# Designing a minibinder against a bacterial peptidyl-prolyl isomerase

This site poses a problem of mixed chemistry. Aromatic and aliphatic side chains offer greasy surface to bury, but they lie among arginines and polar loops that need water or hydrogen-bonding partners. A binder has to cover the first kind of surface without stranding the second. The target was a bacterial peptidyl-prolyl cis-trans isomerase, and the binder was an 82-residue miniprotein. All structures and binding effects described here were computed, not measured.

Target sequence: MAQKNYDRPPEMALKPGYDYHAVFVTGRGSVRVRLFAEEAPETVNNFVSLARDGYFDGTTFHRVIKDFMVQGGDPTGTGAGGPGYQIQDEFHPELRHDKPGVLSMANAGPNTGGSQFFITHVATPWLDDRHAVFGEVVEGMEAVNSVRERDPQRDRGPGETIERVEIEEIPKG

Starting binder: SINHDYIYMFLKNMKKFKKLLGEDEELKEAFEDYAEVLMQLLMLDDSDEEKSKELYKKLKKARKEVKKAFKKAMKKAGLISQ

Computed backbone of the complex, before any changes:
């Protein structure tokens, strides 16, 4: 499968009236994440579009810091990779790094998010309004918590594998 | 890496000073500014030498601002004098 590099962010393709979940199929088990499509539509659309295009297939949790977060979404596994474009930070006052299992965008400063994300082990409120929250784990947090610690600068082997990310569209009742 | 060491130290300090951070908005903001630079360094992870140098300078400056805000917060809380 060719690694993809894109010229621009994806067009909006989220369907009104649908709930979105992502299922991370990992070497530690499956992690089901509710995506905040109404509160963070551009961020969720970006993630969903990349997932559907197979961008995350065979990627890893390349950085894992105990009692902080797991980070992934970089096909190079180095921490420097991305899809070839950046998206605007999409903050919402209701979406906070206030618990374990928050899915949020990694970035290198304002408006530099691309494909990399992190899932919190614990509340990280100092990241509020600096990293765009776009989902929360609803099932499989034990798999997240079991991913081995990894420093991409010191550890030679690959991180824990994300085999694929499946997207679920569910009509709102 | 040194950036992981900085993160562990930051996390330890957040726990140690949790009460003061909850009471002093200026100190909280200084810690958050420091953390933002640190997260940028983690993302870059030394992949760009010039950008890394710039970020390490910013981190050093942000750490000084944390120290200033911390001293001020301690004085306001009556935990130190002058």

In the starting model, the binder's helix 1 lay against target I65, F68 and W126. Helix 2 ran from target W126 and R130, past the loop around A108, to R63. The binder's N-terminus and the loop after helix 2 both reached the target loop around Q153. Each trial made one edit to the binder and was compared with the reference, meaning the best design so far.

## The end of helix 2 and the adjoining loop

Trial 1 made the edit L42→D, and the predicted effect was strongly negative. Near the end of helix 2, the leucine had rested against target R63, with a backbone hydrogen bond to the same residue. Aspartate might seem a natural partner for arginine, but the variant yielded no reliable binding pose. There were thus no new contacts to interpret, although the loss of leucine's nonpolar surface was a plausible cause. The starting design remained the reference.

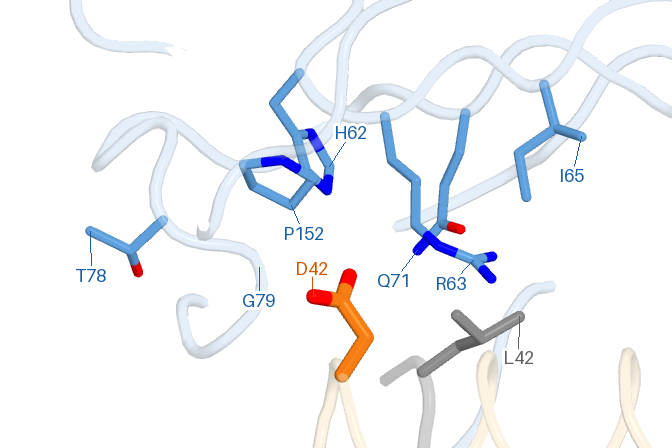
L42→D, with the old side chain in gray, the new one in orange and target residues, including R63, I65 and Q71, in blue. The close-ups each come from a single predicted structure, whose polar contacts are dashed; only those that persist from model to model count as bonds in the text.

For Q40→T in trial 2, the predicted effect was neutral. The glutamine in helix 2 had lain over target A108 and G109, whereas the shorter threonine reached only A108. The contact with G109 apparently contributed little from this position, and the edit was not kept.

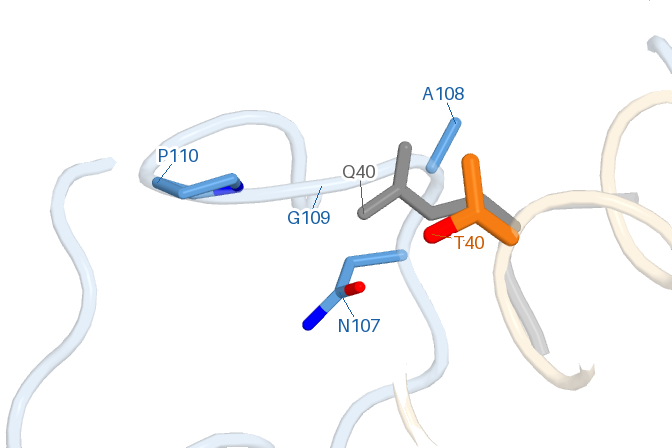
Q40→T beside target N107, A108, G109 and P110.

Trial 3, S47→N, also made no appreciable difference to the prediction. Serine, in the loop after helix 2, had only grazed target A80, and the larger asparagine settled against it. This extra contact at the rim brought no evident benefit, so S47 stayed.

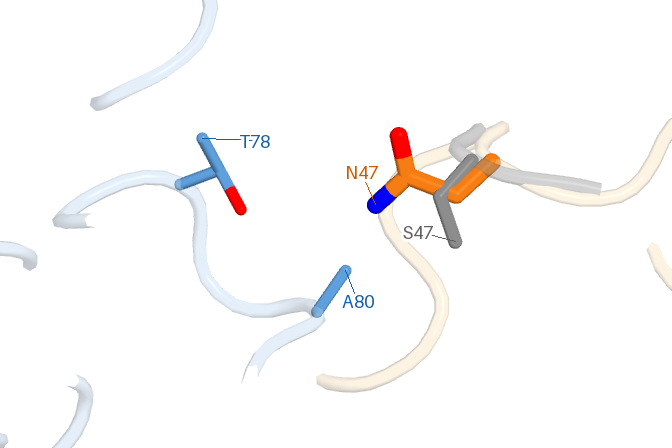
S47→N near target T78 and A80.

The predicted effect of L42→P in trial 4 was negative. Proline still touched target R63, but the backbone hydrogen bond from position 42 disappeared and the binder shifted. Binder L38 took up a backbone bond to R63, and M39 met target F118. At the N-terminus, however, S1 lost its backbone bond to target D151 and its contact with Q153, while H4 lost its hydrogen bond to R63. Proline lacks an amide hydrogen and fits poorly within helices, so a local distortion may have unsettled the wider interface. The edit was discarded.

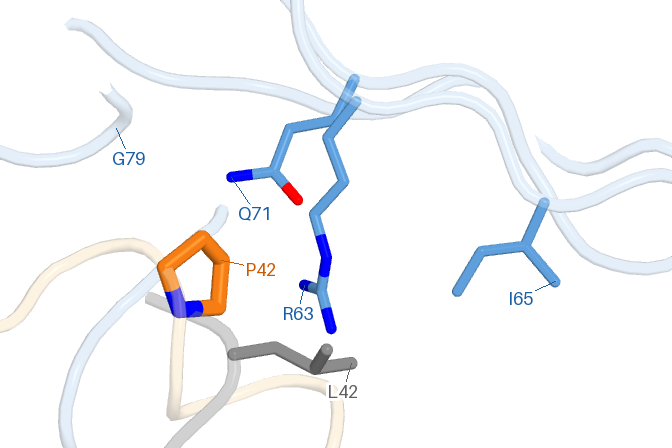
L42→P with target R63, I65, Q71 and G79.

Trial 5 tested D45→E, with a large negative predicted effect. This loop aspartate had formed a salt bridge with target R63 and had touched and hydrogen-bonded to Q153. Glutamate kept the charge but lost those interactions, lying against target A80 in a shifted pose. Binder N3 found target R63, I65 and the backbone of R150, but S1 lost its backbone bond to D151, and H4 lost its bond to R63 and its contact with I65. One added methylene was probably enough to spoil the loop's fit, and D45 was retained.

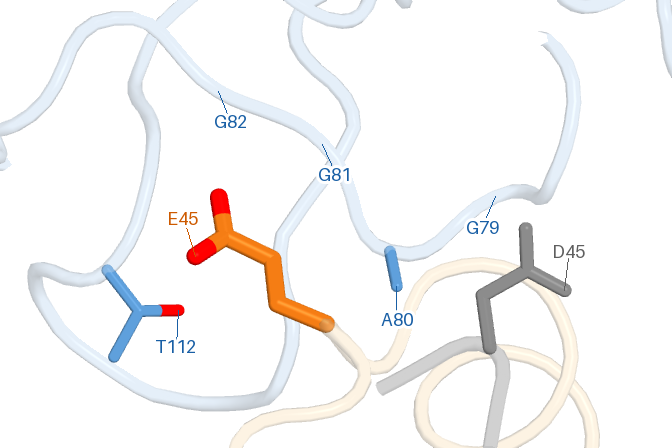
D45→E near target G79, A80 and G81, with the old binder laid onto the new pose.

With L42→Y in trial 6, the predicted effect was strongly negative. Leucine's contacts with target R63 gave way to a model with no dependable placement of the binder. Tyrosine may have been too bulky for the space. Since a charged residue, a helix breaker and a large aromatic had all fared worse, the position appeared to suit a medium-sized aliphatic side chain in a regular helix. The reference was unchanged.

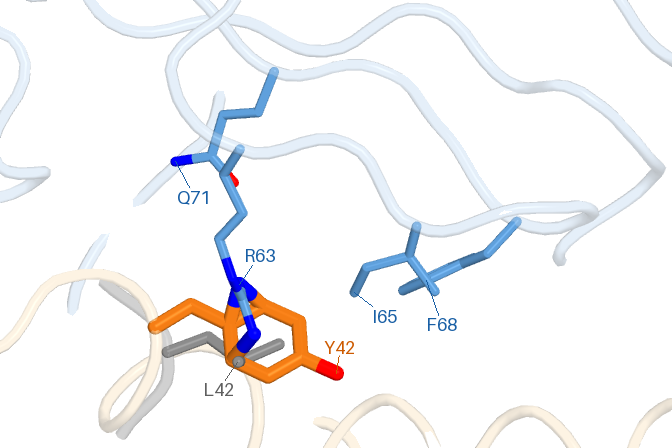
L42→Y among target R63, I65, F68 and Q71.

## The face toward R130 and the binder's tail

Trial 7 introduced E36→F, and the predicted effect was positive. The glutamate in helix 2 had touched target R130 without forming a salt bridge. Phenylalanine kept that contact and extended to target P110, while binder E32 gained a backbone hydrogen bond to R130. An aromatic ring can lie against both a proline ring and an arginine side chain, which probably made better use of this surface than the carboxylate had. The F36 design became the reference.

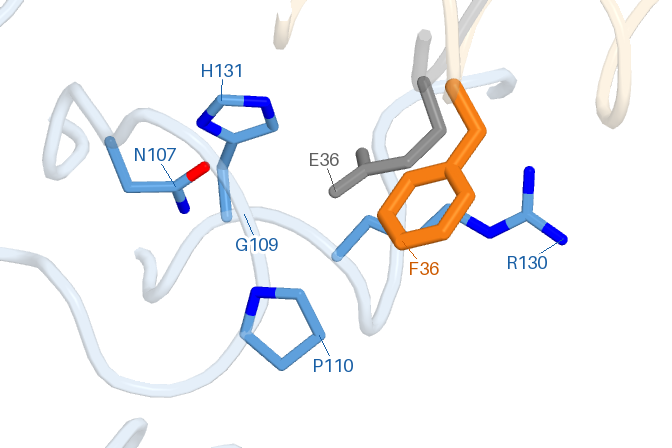
E36→F with target G109, P110, R130 and H131.

In trial 8, L79→I left the prediction essentially unchanged. Neither side chain, in the binder's C-terminal loop, made lasting contact with the target. That was consistent with a conservative swap away from the interface, and it was not carried forward.

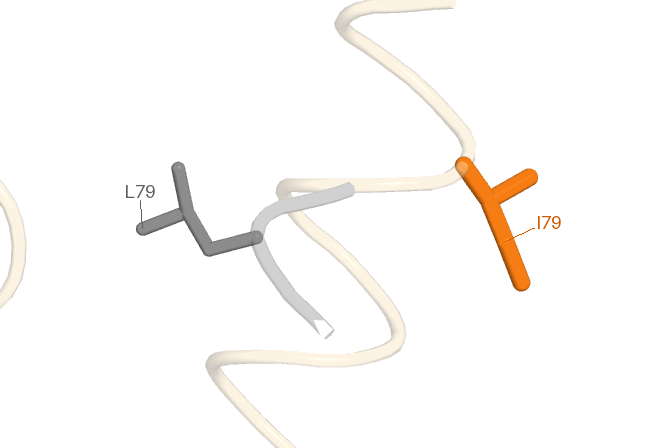
L79→I, with the old binder laid onto the new pose and no target residue close enough to draw.

D33→N, the edit in trial 9, had a neutral predicted effect. On helix 2, the aspartate's salt bridge with target R130 became a hydrogen bond from asparagine, and binder E32 lost its backbone bond to R130. Neither the charge at position 33 nor that backbone bond seemed essential. The reference kept D33.

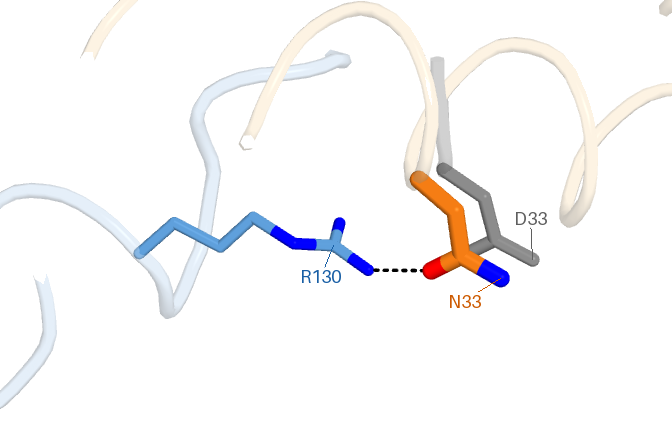
D33→N beside target R130.

Trial 10 made the edit F36→I, for a negative predicted effect. Isoleucine stayed against target R130 but no longer reached P110. The backbone bond from binder E32 to R130 also went, as did the salt bridge from binder D45 to target R63. Glutamate and isoleucine had both missed P110 and both fared worse than phenylalanine, suggesting that the ring's reach and shape mattered more than hydrophobicity alone. F36 was retained.

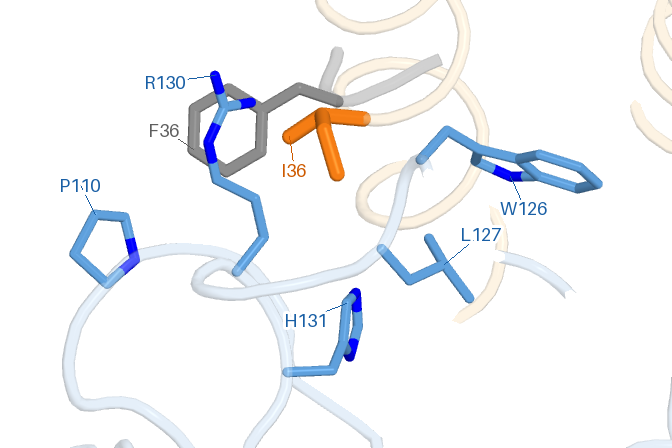
F36→I with target P110, W126, R130 and H131.

## The loop between T78 and Q153 of the target

The predicted effect was negative for D46→L in trial 11. This aspartate, in the loop after helix 2, had only brushed target Q153. Leucine touched target R63, T78, P152 and Q153 and made a backbone hydrogen bond to Q153, but the binder as a whole adopted a different pose. The new hydrophobic group may have drawn it into a poorer overall arrangement. Despite the richer local contacts, the edit was dropped.

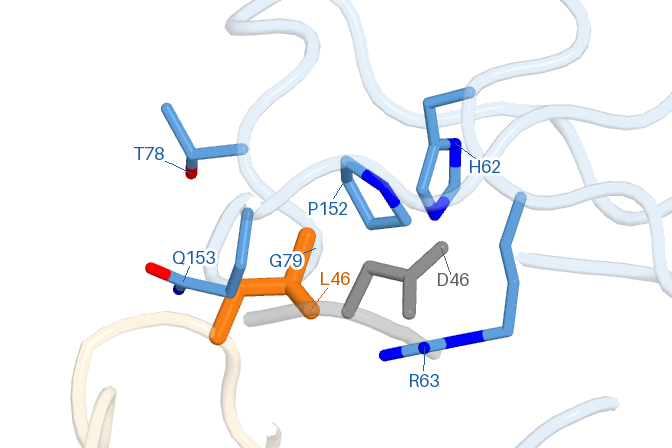
D46→L near target R63, T78, P152 and Q153, with the old binder laid onto the new pose.

Trial 12 tried L44→V, and the predicted effect was strongly positive. At the start of the same loop, leucine had skimmed target A108, and valine made similarly faint contact with T78, G79 and A80. The clearer changes occurred elsewhere. Binder E32 exchanged its backbone bond to target R130 for a salt bridge, F36 gained target H131, and D46 settled against Q153, while D45 lost its salt bridge with R63. Valine's own contacts did not explain the gain, though the smaller, branched residue may have let the loop and helix seat differently. The design carrying F36 and V44 became the reference.

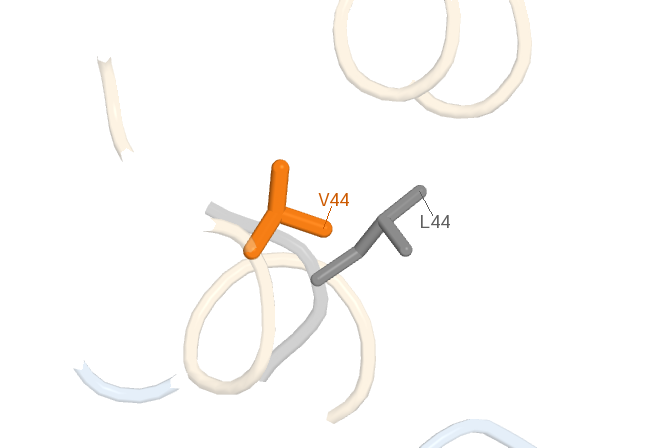
L44→V, with no target residue close enough to draw.

## Around W126 and R130

For D33→S in trial 13, the predicted effect was neutral. Serine replaced the salt bridge to target R130 with a hydrogen bond, much as asparagine had. Together, the variants suggested that a small polar residue sufficed here, whether charged or not. D33 stayed in the reference.

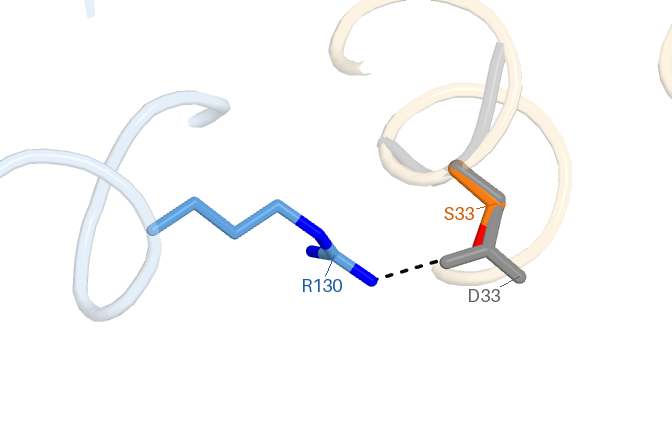
D33→S beside target R130.

A large negative predicted effect followed F10→V in trial 14. The phenylalanine on helix 1 had lain against target W126, whereas valine made no persistent target contact. Helix 2 also changed partners: binder A35 met target W126, M39 met F118 and M43 met H131. Meanwhile, E32 lost its salt bridge with R130, and F36 lost target G109 and P110. The ring at position 10 probably both covered the tryptophan and helped hold helix 2 in place, so the edit was not adopted.

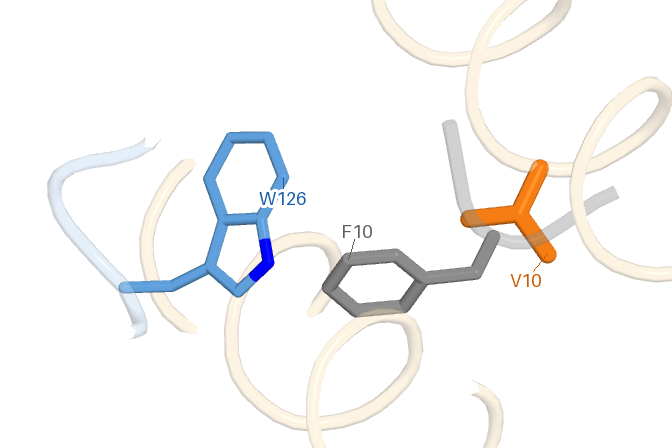
F10→V beside target W126.

Trial 15 made the edit E32→D, whose predicted effect was strongly negative. The glutamate on helix 2 had rested against target W126 while forming a salt bridge with R130. Aspartate kept only the W126 contact, and the pose shifted. Binder H4 gained a hydrogen bond to target D151 and contact with Q153, and Y8 moved against E149, but S1 lost its hydrogen bonds to D151 and its contact with Q153. The shorter chain was presumably unable to serve both W126 and R130. E32 was retained.

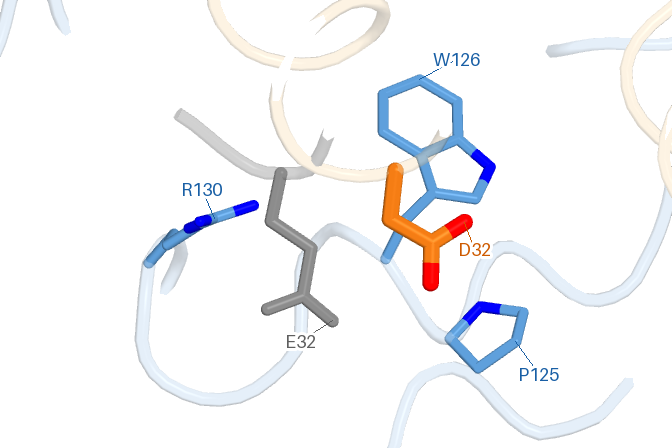
E32→D with target P125, W126 and R130.

## The whole interface

The best design overall was the one from trial 12, carrying E36→F and L44→V. It was predicted to be far better than the start, with a confidently modelled interface.

Final binder: SINHDYIYMFLKNMKKFKKLLGEDEELKEAFEDYAFVLMQLLMVDDSDEEKSKELYKKLKKARKEVKKAFKKAMKKAGLISQ

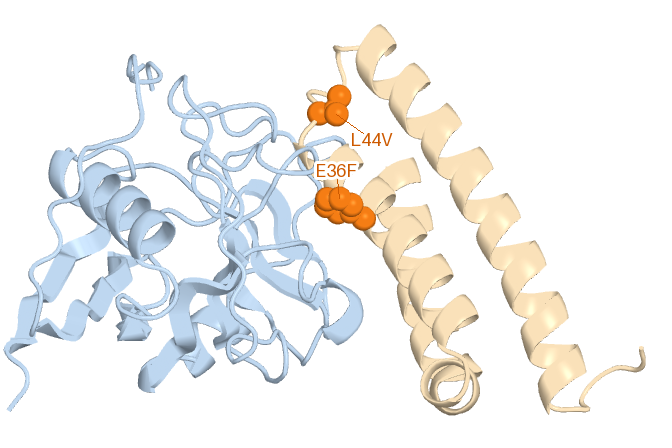
The final complex, with the target in pale blue, the binder in pale orange and the changed side chains, F36 and V44, as orange spheres.

The predictions favored aromatic residues at binder positions 10 and 36, the first against target W126 and the second across G109, P110, R130 and H131. They favored glutamate at 32, long enough to touch W126 and pair with R130, and leucine at 42 against R63. In the binder's loop, valine was preferred to leucine at 44, and aspartate to the alternatives tried at 45 and 46. The salt bridge from D45 to R63 appeared dispensable, since D45 lay against target T78 in the final model.

Other contacts were modelled but not tested by edits. Binder I7, Y8, L11, M14 and M39 covered the nonpolar surface of target I65, F68, W126 and L127, and M43 lay along A106 to A108. Binder S1 and H4 made hydrogen bonds to target D151 and R63, respectively. Positions 33, 40, 47 and 79 tolerated the modest changes tried.

The predictions argued against shrinking F10, F36 or E32, lengthening D45, placing aspartate, proline or tyrosine at 42, or putting leucine at 46. Even edits that preserved charge or added contacts fared poorly when they moved the binder, so the predictions favored side chains whose length and shape kept the whole interface seated.